Substitutions in an antibody Fv modelled against a tetratricopeptide repeat protein

Target, a tetratricopeptide repeat protein from the Bacteroidota/Chlorobiota group: MKFALLLLTAALLVSSCSEPKADADKMKQALALVDSGSYQEGLSQLEEMAKASPNDQALKVSLIAAHMKYGHFYMFNDTLSPKEKYPNALKHYRAVLKLDPNIQEAKDNAKQIEDIYAMMGRPVPEV

Starting Fv: VH: QVQLVQSGAEVKKPGASVKVSCKASGYTSTDTSISWVRQAPGQGLEWMGWIDLIFDDTNYAQKLQGRVTMTTDTSTSTAYMELRSLRSDDTAVYYCARLEFGRRPIVQLWGRGTLVTVSS VL: DIQMTQSPSSVSASVGDRVTITCRASQGVRKFLAWYQQKPGKAPKLLIYAASSLQSGVPSRFSGSGSGTDFTLTISSLQPEDFATYYCQQLYSKSWTFGGGTKVEIK

Predicted starting complex, target first:
């Protein structure tokens, strides 16, 4: 009883002091924009939510997903010049790694871009 | 499937020039680097240089500086290697090799080679 | 240009033998190294890229190792179709130079 009460009061105190939560419906709407190809608009909305809810885990997952999709748009877009697509793809894959350094696909794609620059004797762009 | 088709065999005299072509048939991107590699009879592979469409740049082997020019014609998907002031020791099979960096994995393709014979 | 020193220049071997070929770069090339097989009258065939990555369709008896300046190609059990000449190539920076080659011959 005393130990269970202490856990309940600690849980209630943690709950009372917990970080602000992002609106789930707004997060879903921003991700729908990203999924439809409106990457900049969708990502901008998620980033505004992150200012208000900086430690929301669902929002962090949404930001990772958005940056990954935007990175893939650049990385695999045959209509864009290499000079445009590789710096922009690298920027977004590095944004993923800043949020979670263990995302293997972002590591692999960032490394592939860096390797292209190394093979051609060029410095990796500062993004 | 992309295939690399090289121009036919050539016989040249010392002091002449030769221009070998390498055409990509099928779909290609500008996300590419084209190397030229030669092999004298009974000898190893010698890298001559590359022309790179990613950064619009060229780089040539030091021993060939001043004698070689590599160009492309993107409208025909054709790369060219010109070697000037030919000598008998330029007799070789000349290969083009193409790296395409667009999608994973990177694709490497080789032409079948072009024999250039330099004799008096 | 980065010089690649390949050894031995030739090796006589029997089917089933383990064959080891080395390349040394005059400067560090990280893992930007490829290994090729060439048979007479044919273009080179890529075996190994990025020092140790096996190209699709290449038998697992081929393996590559090393980084920086020292690299090794190993054929764990030589087969009749493996009698050929082998080349390393570095693809670091702007120069993509080859080693001198190693001819693997029937003993």
């Amino acid at each position: 009883m005393k130990f269970a009460l202490l856990l309940l009061t600690a849980a209630l105190l943690v709950s009372s002091c917990s970080e602000p939560k992002a609106d789930a419906d707004k997060m879903k709407q921003a991700l729908a924009l990203v999924d439809s190809g409106s990457y900049q608009e969708g990502l901008s909305q998620l980033e505004e939510m992150a200012k208000a809810s900086p430690n929301d885990q669902a929002l962090k997952v949404s930001l990772i997903a958005a940056h990954m999709k935007y990175g893939h748009f650049y990385m695999f877009n045959d209509t864009l010049s290499p000079k445009e697509k590789y710096p922009n793809a690298l920027k977004h894959y590095r944004a993923v790694l800043k949020l979670d350094p263990n995302i293997q696909e972002a590591k692999d794609n960032a490394k592939q871009i860096e390797d292209i620059y190394a093979m051609m004797g060029r410095p990796v762009p500062e993004v | 499937q992309v295939q690399l088709v090289q121009s036919g065999a050539e016989v040249k005299k010392p002091g002449a020039s030769v221009k070998v072509s390498c055409k990509a048939s099928g779909y290609t991107s500008t996300d590419t680097s084209i190397s030229w590699v030669r092999q004298a009879p009974g000898q190893g592979l010698e890298w001559m240089g590359w022309i790179d469409l990613i950064f619009d740049d060229t780089n040539y082997a030091q021993k060939l500086q001043g004698r070689v020019t590599m160009t492309t014609d993107t409208s025909t998907s054709t790369a060219y290697m010109e070697l000037r002031s030919l000598r008998s020791d330029d007799t070789a099979v000349y290969y083009c090799a193409r790296l395409e960096f667009g999608r994973r994995p990177i694709v490497q393709l080789w032409g079948r080679g072009t024999l250039v014979t330099v004799s008096s | 240009d980065i010089q690649m020193t390949q050894s031995p220049s030739s090796v006589s071997a029997s089917v089933g033998d383990r064959v080891t070929i080395t390349c040394r770069a005059s400067q560090g090339v990280r893992k930007f190294l490829a290994w090729y097989q060439q048979k007479p009258g044919k273009a080179p065939k890529l075996l190994i890229y990025a020092a140790s990555s096996l190209q699709s369709g290449v038998p697992s008896r081929f393996s590559g190792s090393g980084s920086g300046t020292d690299f090794t190609l190993t054929i764990s059990s030589l087969q009749p179709e493996d009698f050929a000449t082998y080349y390393c190539q570095q693809l670091y920076s702007k120069s993509w130079t080859f080693g001198g080659g190693t001819k693997v011959e029937i003993k």

The site was largely helical and included P82, K85, Y86 and the stretch from D108 to R122. Antibody residues carry the prefix H: (heavy chain) or L: (light chain), target residues carry none, and numbering is sequential along each chain. All structures and binding effects described here were computed, not measured.

In the starting model, M119 and M120 lay against a mostly hydrophobic group comprising H:W50, H:F55, H:F101, L:F32, L:L91 and L:W96. Around them, H:D31 paired with K85, H:D57 with R122 and H:R104 with E105. Each candidate was made from the best design so far and compared with it.

Candidate 1, L:K31D, was predicted to weaken binding greatly and was dropped. L:K31, in CDR-L1, had made no stable contact with the target, and the variant could not be placed with confidence. The substitution reversed a charge, but the contacts offered no explanation for the result.

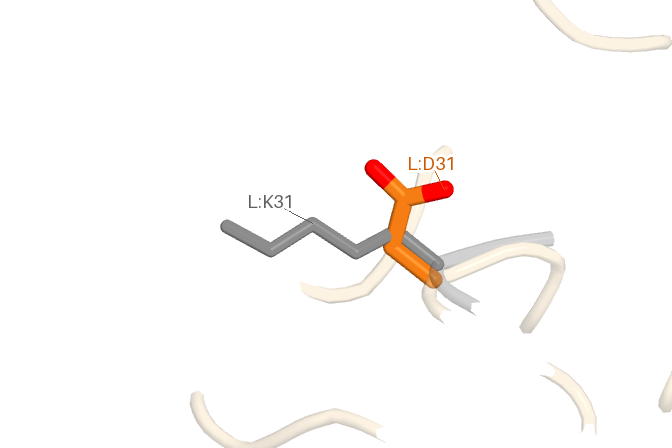
L:K31D laid onto the earlier pose, with the old side chain gray and the new one orange; target residues, blue in close-ups, were too distant to be drawn. Here and below, any dashes link polar atoms that lie close in one sampled model; only those that persist from model to model count as bonds in the text.

Candidate 2, H:D31V, was predicted to bind more weakly and was not kept. The CDR-H1 aspartate had formed a salt bridge with K85 and a hydrogen bond to Y86 while resting against P82 and Y86. Valine only grazed P82. Its side chain has neither charge nor a hydrogen-bond acceptor, which probably accounted for the loss.

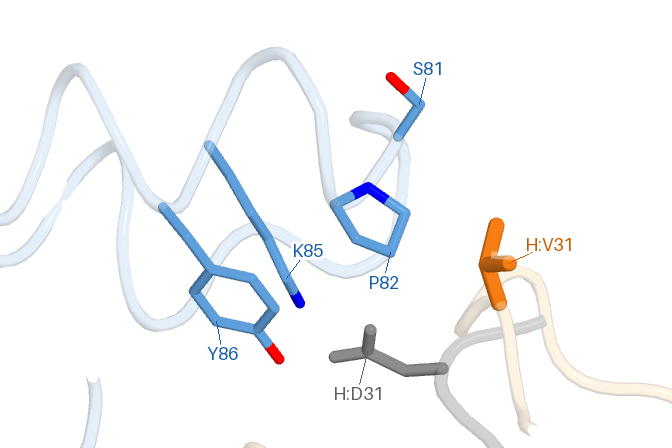
H:D31V with target residues S81, P82, K85 and Y86.

Candidate 3, H:L99S+L:Y92F, was predicted to be strongly deleterious and was rejected. H:L99 in CDR-H3 had brushed M119, whereas serine made no lasting contact. In CDR-L3, both tyrosine and phenylalanine lightly touched A118 and M119. The pose shifted, bringing H:R103 to M75 and H:F55 to K83 but parting H:D31 from Y86, H:D52 from M120 and H:F55 from Y117. The leucine or the tyrosine hydroxyl may have helped to position the loops, although their effects could not be separated.

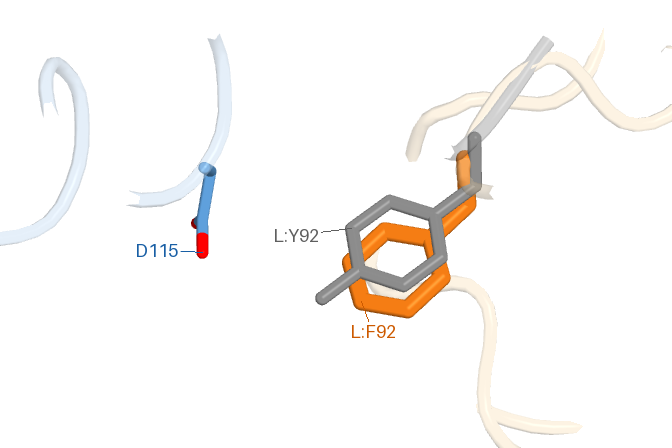
L:Y92F near target residue D115, with the old binder laid onto the new pose.

Candidate 4, H:D31L, was predicted to diminish binding sharply and was discarded. Like valine, leucine gave up the bonds to K85 and Y86 and kept only a glancing contact with P82. Elsewhere, H:D57 settled against R122, H:R104 left Q112, and L:R30 approached the similarly charged K111. A longer hydrophobic side chain thus seemed no replacement for the carboxylate.

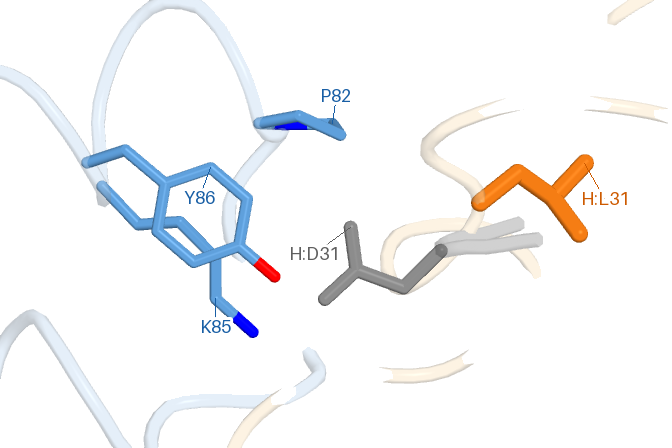
H:D31L with target residues P82, K85 and Y86.

Candidate 5, L:S93N, was predicted to strengthen binding and became the best design so far. The CDR-L3 serine had made a main-chain hydrogen bond with A118. Asparagine kept it, added another with the M119 main chain and lay against G121, while L:Y92 closed onto A118. Because these bonds involved backbone atoms, the benefit plausibly came from a closer fit of the loop around the end of the target helix.

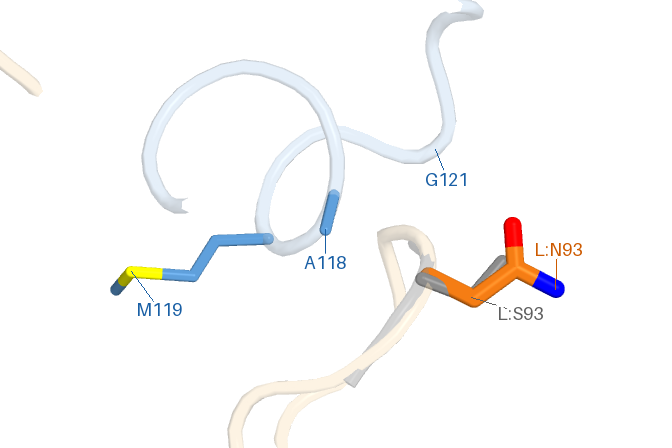
L:S93N with target residues A118, M119 and G121.

For candidate 6, H:F55I, the predicted effect was neutral, and phenylalanine was retained. Isoleucine met the same residues from CDR-H2 as the ring had: Y117, M120 and R122. H:I54 and H:D56 gained contact with I116 and K83, respectively, while H:F101 lost its backbone bond to Y86, H:R104 its salt bridge with D108, and H:I106 its contact with Q112. The position appeared to accept hydrophobic bulk without requiring an aromatic ring.

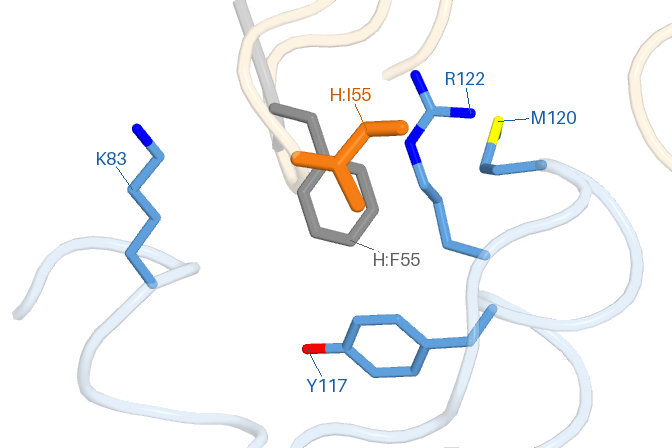
H:F55I with target residues K83, Y117, M120 and R122.

Candidate 7, H:D52W+H:F101L, was predicted to bind far more weakly and was set aside. Tryptophan preserved the CDR-H2 aspartate's contact with M120 and also reached R122. In CDR-H3, leucine kept the backbone bond to Y86 but lay against P82, leaving the I116, M119 and M120 surface that phenylalanine had covered. Despite some new contacts, including a salt bridge between L:R30 and D115, the pairings of H:D31 with K85, H:D56 with K83 and H:R104 with D108 broke. Lost hydrophobic cover and crowding by tryptophan were both possible causes.

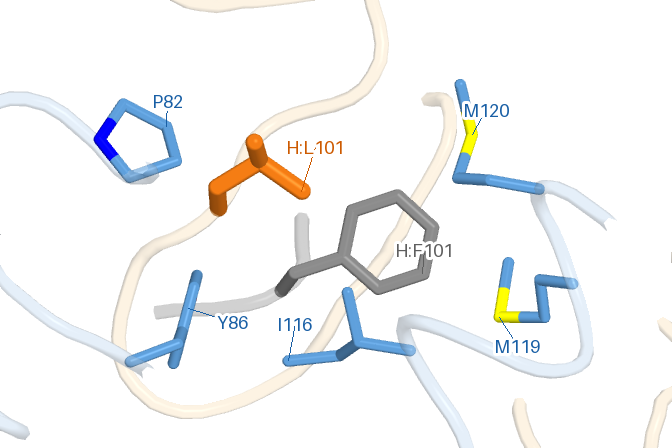
H:F101L with target residues P82, Y86, I116, M119 and M120.

Candidate 8, L:F32L, was predicted to boost binding and was carried forward together with L:S93N. Leucine in CDR-L1 contacted D115, A118 and M119, just as phenylalanine had. L:K94 gained contact with G121, whereas the H:D56 salt bridge with K83 and the L:N93 bond to M119 disappeared. The smaller, more flexible side chain may have fitted the helix better, but the contacts did not clearly explain the gain.

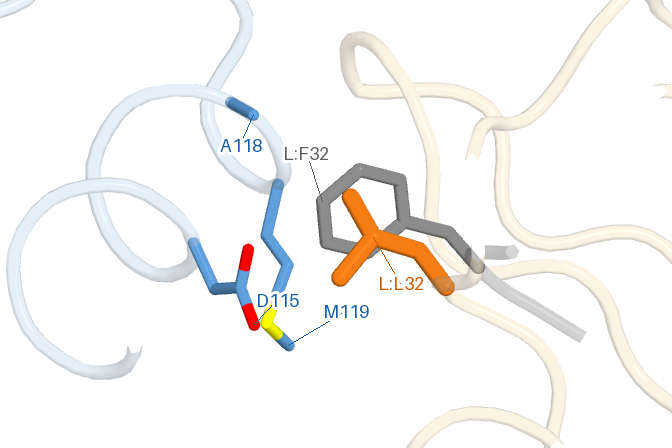
L:F32L with target residues D115, A118 and M119.

Candidate 9, H:D31Y+L:R30F, was predicted to weaken binding and was not adopted. Tyrosine lay against S81 and P82 but reproduced neither of the aspartate's bonds to K85 and Y86. In CDR-L1, arginine had just reached A118, and phenylalanine made no persistent contact. The result agreed with the other replacements of H:D31, though L:R30F could also have contributed.

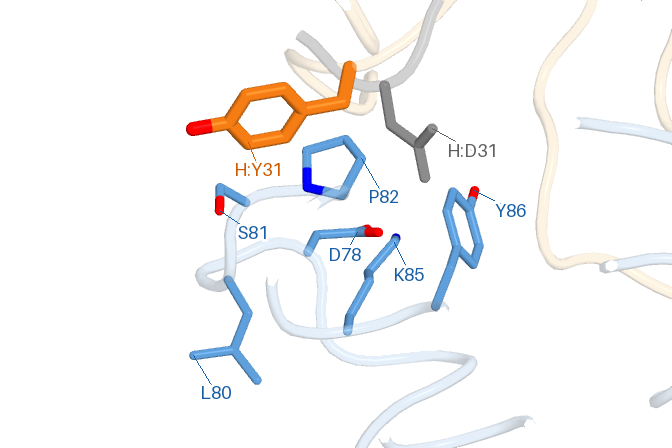
H:D31Y with target residues D78, L80, S81, P82, K85 and Y86.

Candidate 10, H:S33N, was predicted to leave binding essentially unchanged, so serine stayed. Asparagine turned a marginal CDR-H1 contact with M120 into a fuller one, and H:D56 regained its salt bridge with K83. A polar amide may have had little to offer a methionine that was already well surrounded.

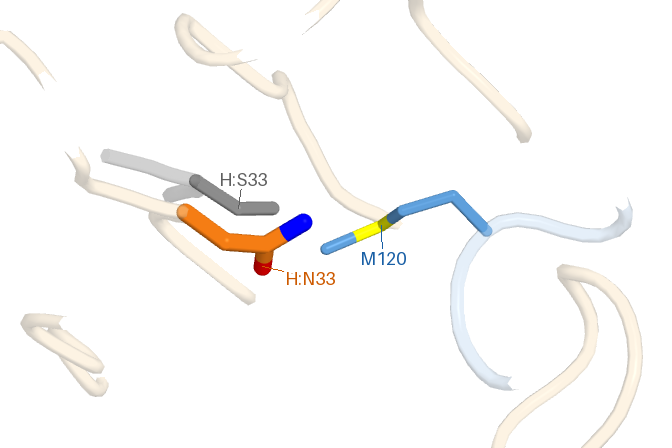
H:S33N with target residue M120.

Candidate 11, H:P105V, was predicted to be neutral and was not taken further. The CDR-H3 proline had skimmed Q112, while valine made no regular contact. H:G102 gained a backbone hydrogen bond to Q112, and H:R104 lost its bonds to D108 and N109. This part of the loop seemed able to exchange polar contacts at little net cost.

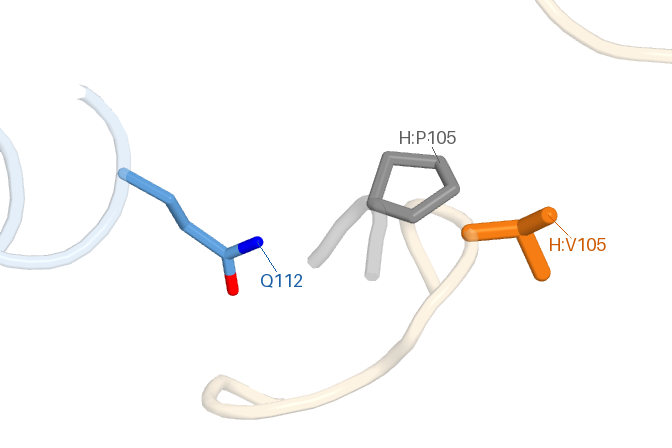
H:P105V with target residue Q112.

Candidate 12, L:K31D+L:A50I, was predicted to bind more tightly, and both substitutions entered the best design so far. Neither original residue had maintained contact with the target. The aspartate formed a salt bridge with K111, albeit close to the negative D115, and the CDR-L2 isoleucine lightly touched both residues. L:R30 showed the opposite pattern, pairing with D115 while lying near K111, and H:F101 gained a backbone bond to Q112.

The adjacent antibody charges may have complemented the K111 and D115 pair. However, L:K31D alone had been predicted to be strongly deleterious in the starting design. Its effect therefore seemed to depend on context, which here included L:A50I, L:F32L and L:S93N, and neither new substitution could be credited on its own.

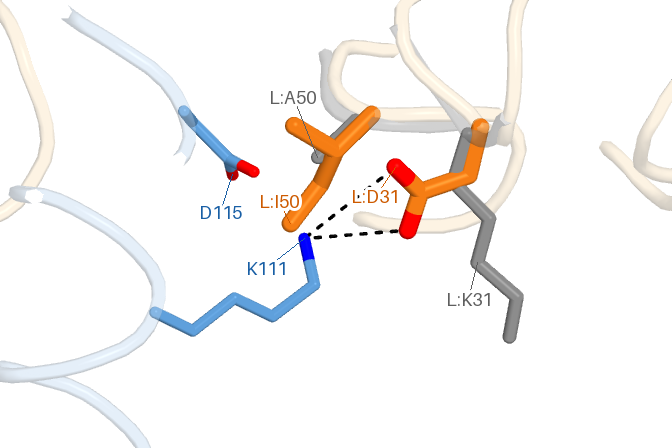
L:K31D+L:A50I with target residues K111 and D115.

Candidate 13, H:I54A, was predicted to bind about as tightly as before, and isoleucine was left in place. Alanine preserved the CDR-H2 contact with P82. The neighbouring H:F55 gained contact with I116 and a backbone bond to R122, and H:R104 came against Q112. These adjustments may have compensated for the lost bulk.

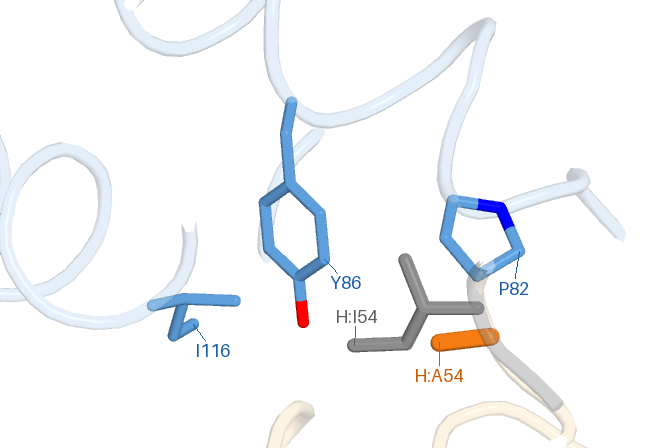
H:I54A with target residues P82, Y86 and I116.

Candidate 14, L:R30E, had no appreciable predicted effect on binding and was not incorporated. Arginine had combined a salt bridge to D115 with an unfavorable proximity to K111. Glutamate removed both and placed its own negative charge near D115. Tolerance of this reversal suggested that the arginine's salt bridge contributed little overall.

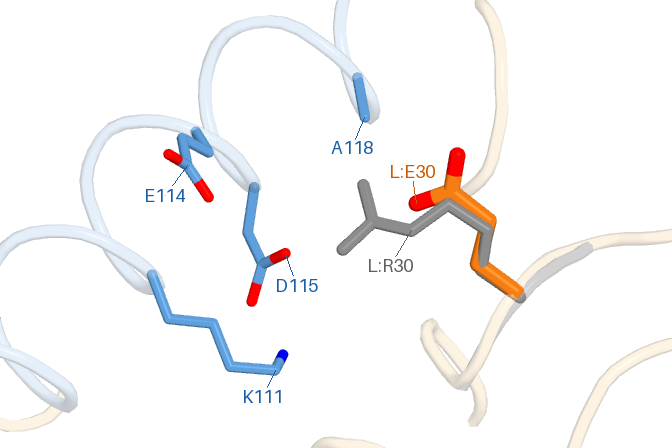
L:R30E with target residues K111, E114, D115 and A118.

Candidate 15, H:F55E+L:K94W, was predicted to diminish binding and was rejected. Glutamate formed a salt bridge with K83 and still touched R122, but gave up the ring's contacts with Y117 and M120. In CDR-L3, tryptophan retained the main-chain bond with M119 while losing the lysine's contacts with M120 and G121. H:D52 gained a salt bridge with R122, H:D31 left P82, and H:F101 lost its bond to Y86. The new ion pairs apparently did not offset the lost packing, to which both substitutions contributed.

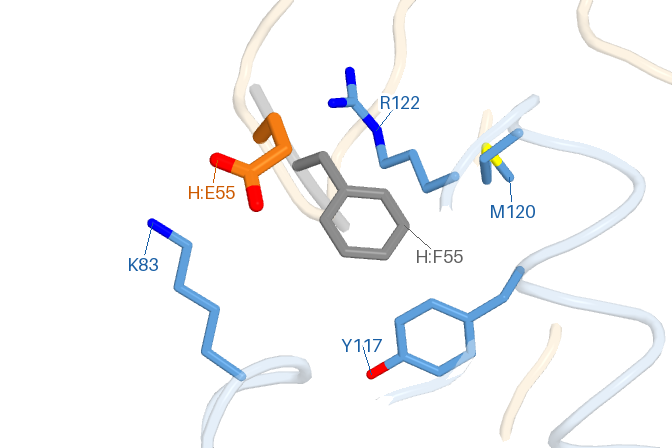
H:F55E with target residues K83, Y117, M120 and R122.

The best design overall was candidate 12, carrying L:K31D+L:F32L+L:A50I+L:S93N and an unchanged heavy chain. Its interface was modelled with confidence, and it was predicted to bind far more tightly than the starting Fv.

Final Fv: VH: QVQLVQSGAEVKKPGASVKVSCKASGYTSTDTSISWVRQAPGQGLEWMGWIDLIFDDTNYAQKLQGRVTMTTDTSTSTAYMELRSLRSDDTAVYYCARLEFGRRPIVQLWGRGTLVTVSS VL: DIQMTQSPSSVSASVGDRVTITCRASQGVRDLLAWYQQKPGKAPKLLIYIASSLQSGVPSRFSGSGSGTDFTLTISSLQPEDFATYYCQQLYNKSWTFGGGTKVEIK

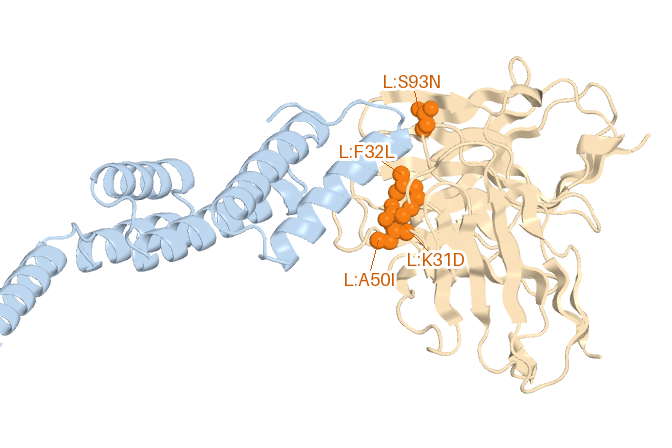
The whole final complex, with the target pale blue, the binder pale orange and side chains that differ from the start shown as orange spheres.

Overall, the predictions favored hydrophobic cover for I116, Y117, M119 and M120, supplied by H:W50, H:F55, H:F101, L:L91 and L:W96, with isoleucine also tolerated in place of H:F55. At the rim, they favored aspartate at H:31, facing K85 and Y86, and the final model also paired H:D57 with R122, H:R103 with D78 and H:R104 with D108. In the light chain, they favored leucine at L:32 against D115 and A118, and asparagine at L:93 in a loop bonded to the backbone of A118 and M119. Aspartate at L:31, facing K111, was favored only alongside L:A50I and the other retained substitutions.

The predictions argued against hydrophobic or aromatic residues at H:31, against L:K31D in isolation, and against paired changes that shifted the pose or withdrew packing from M119 and M120. The single substitutions tried at H:33, H:54, H:105 and L:30 made little predicted difference.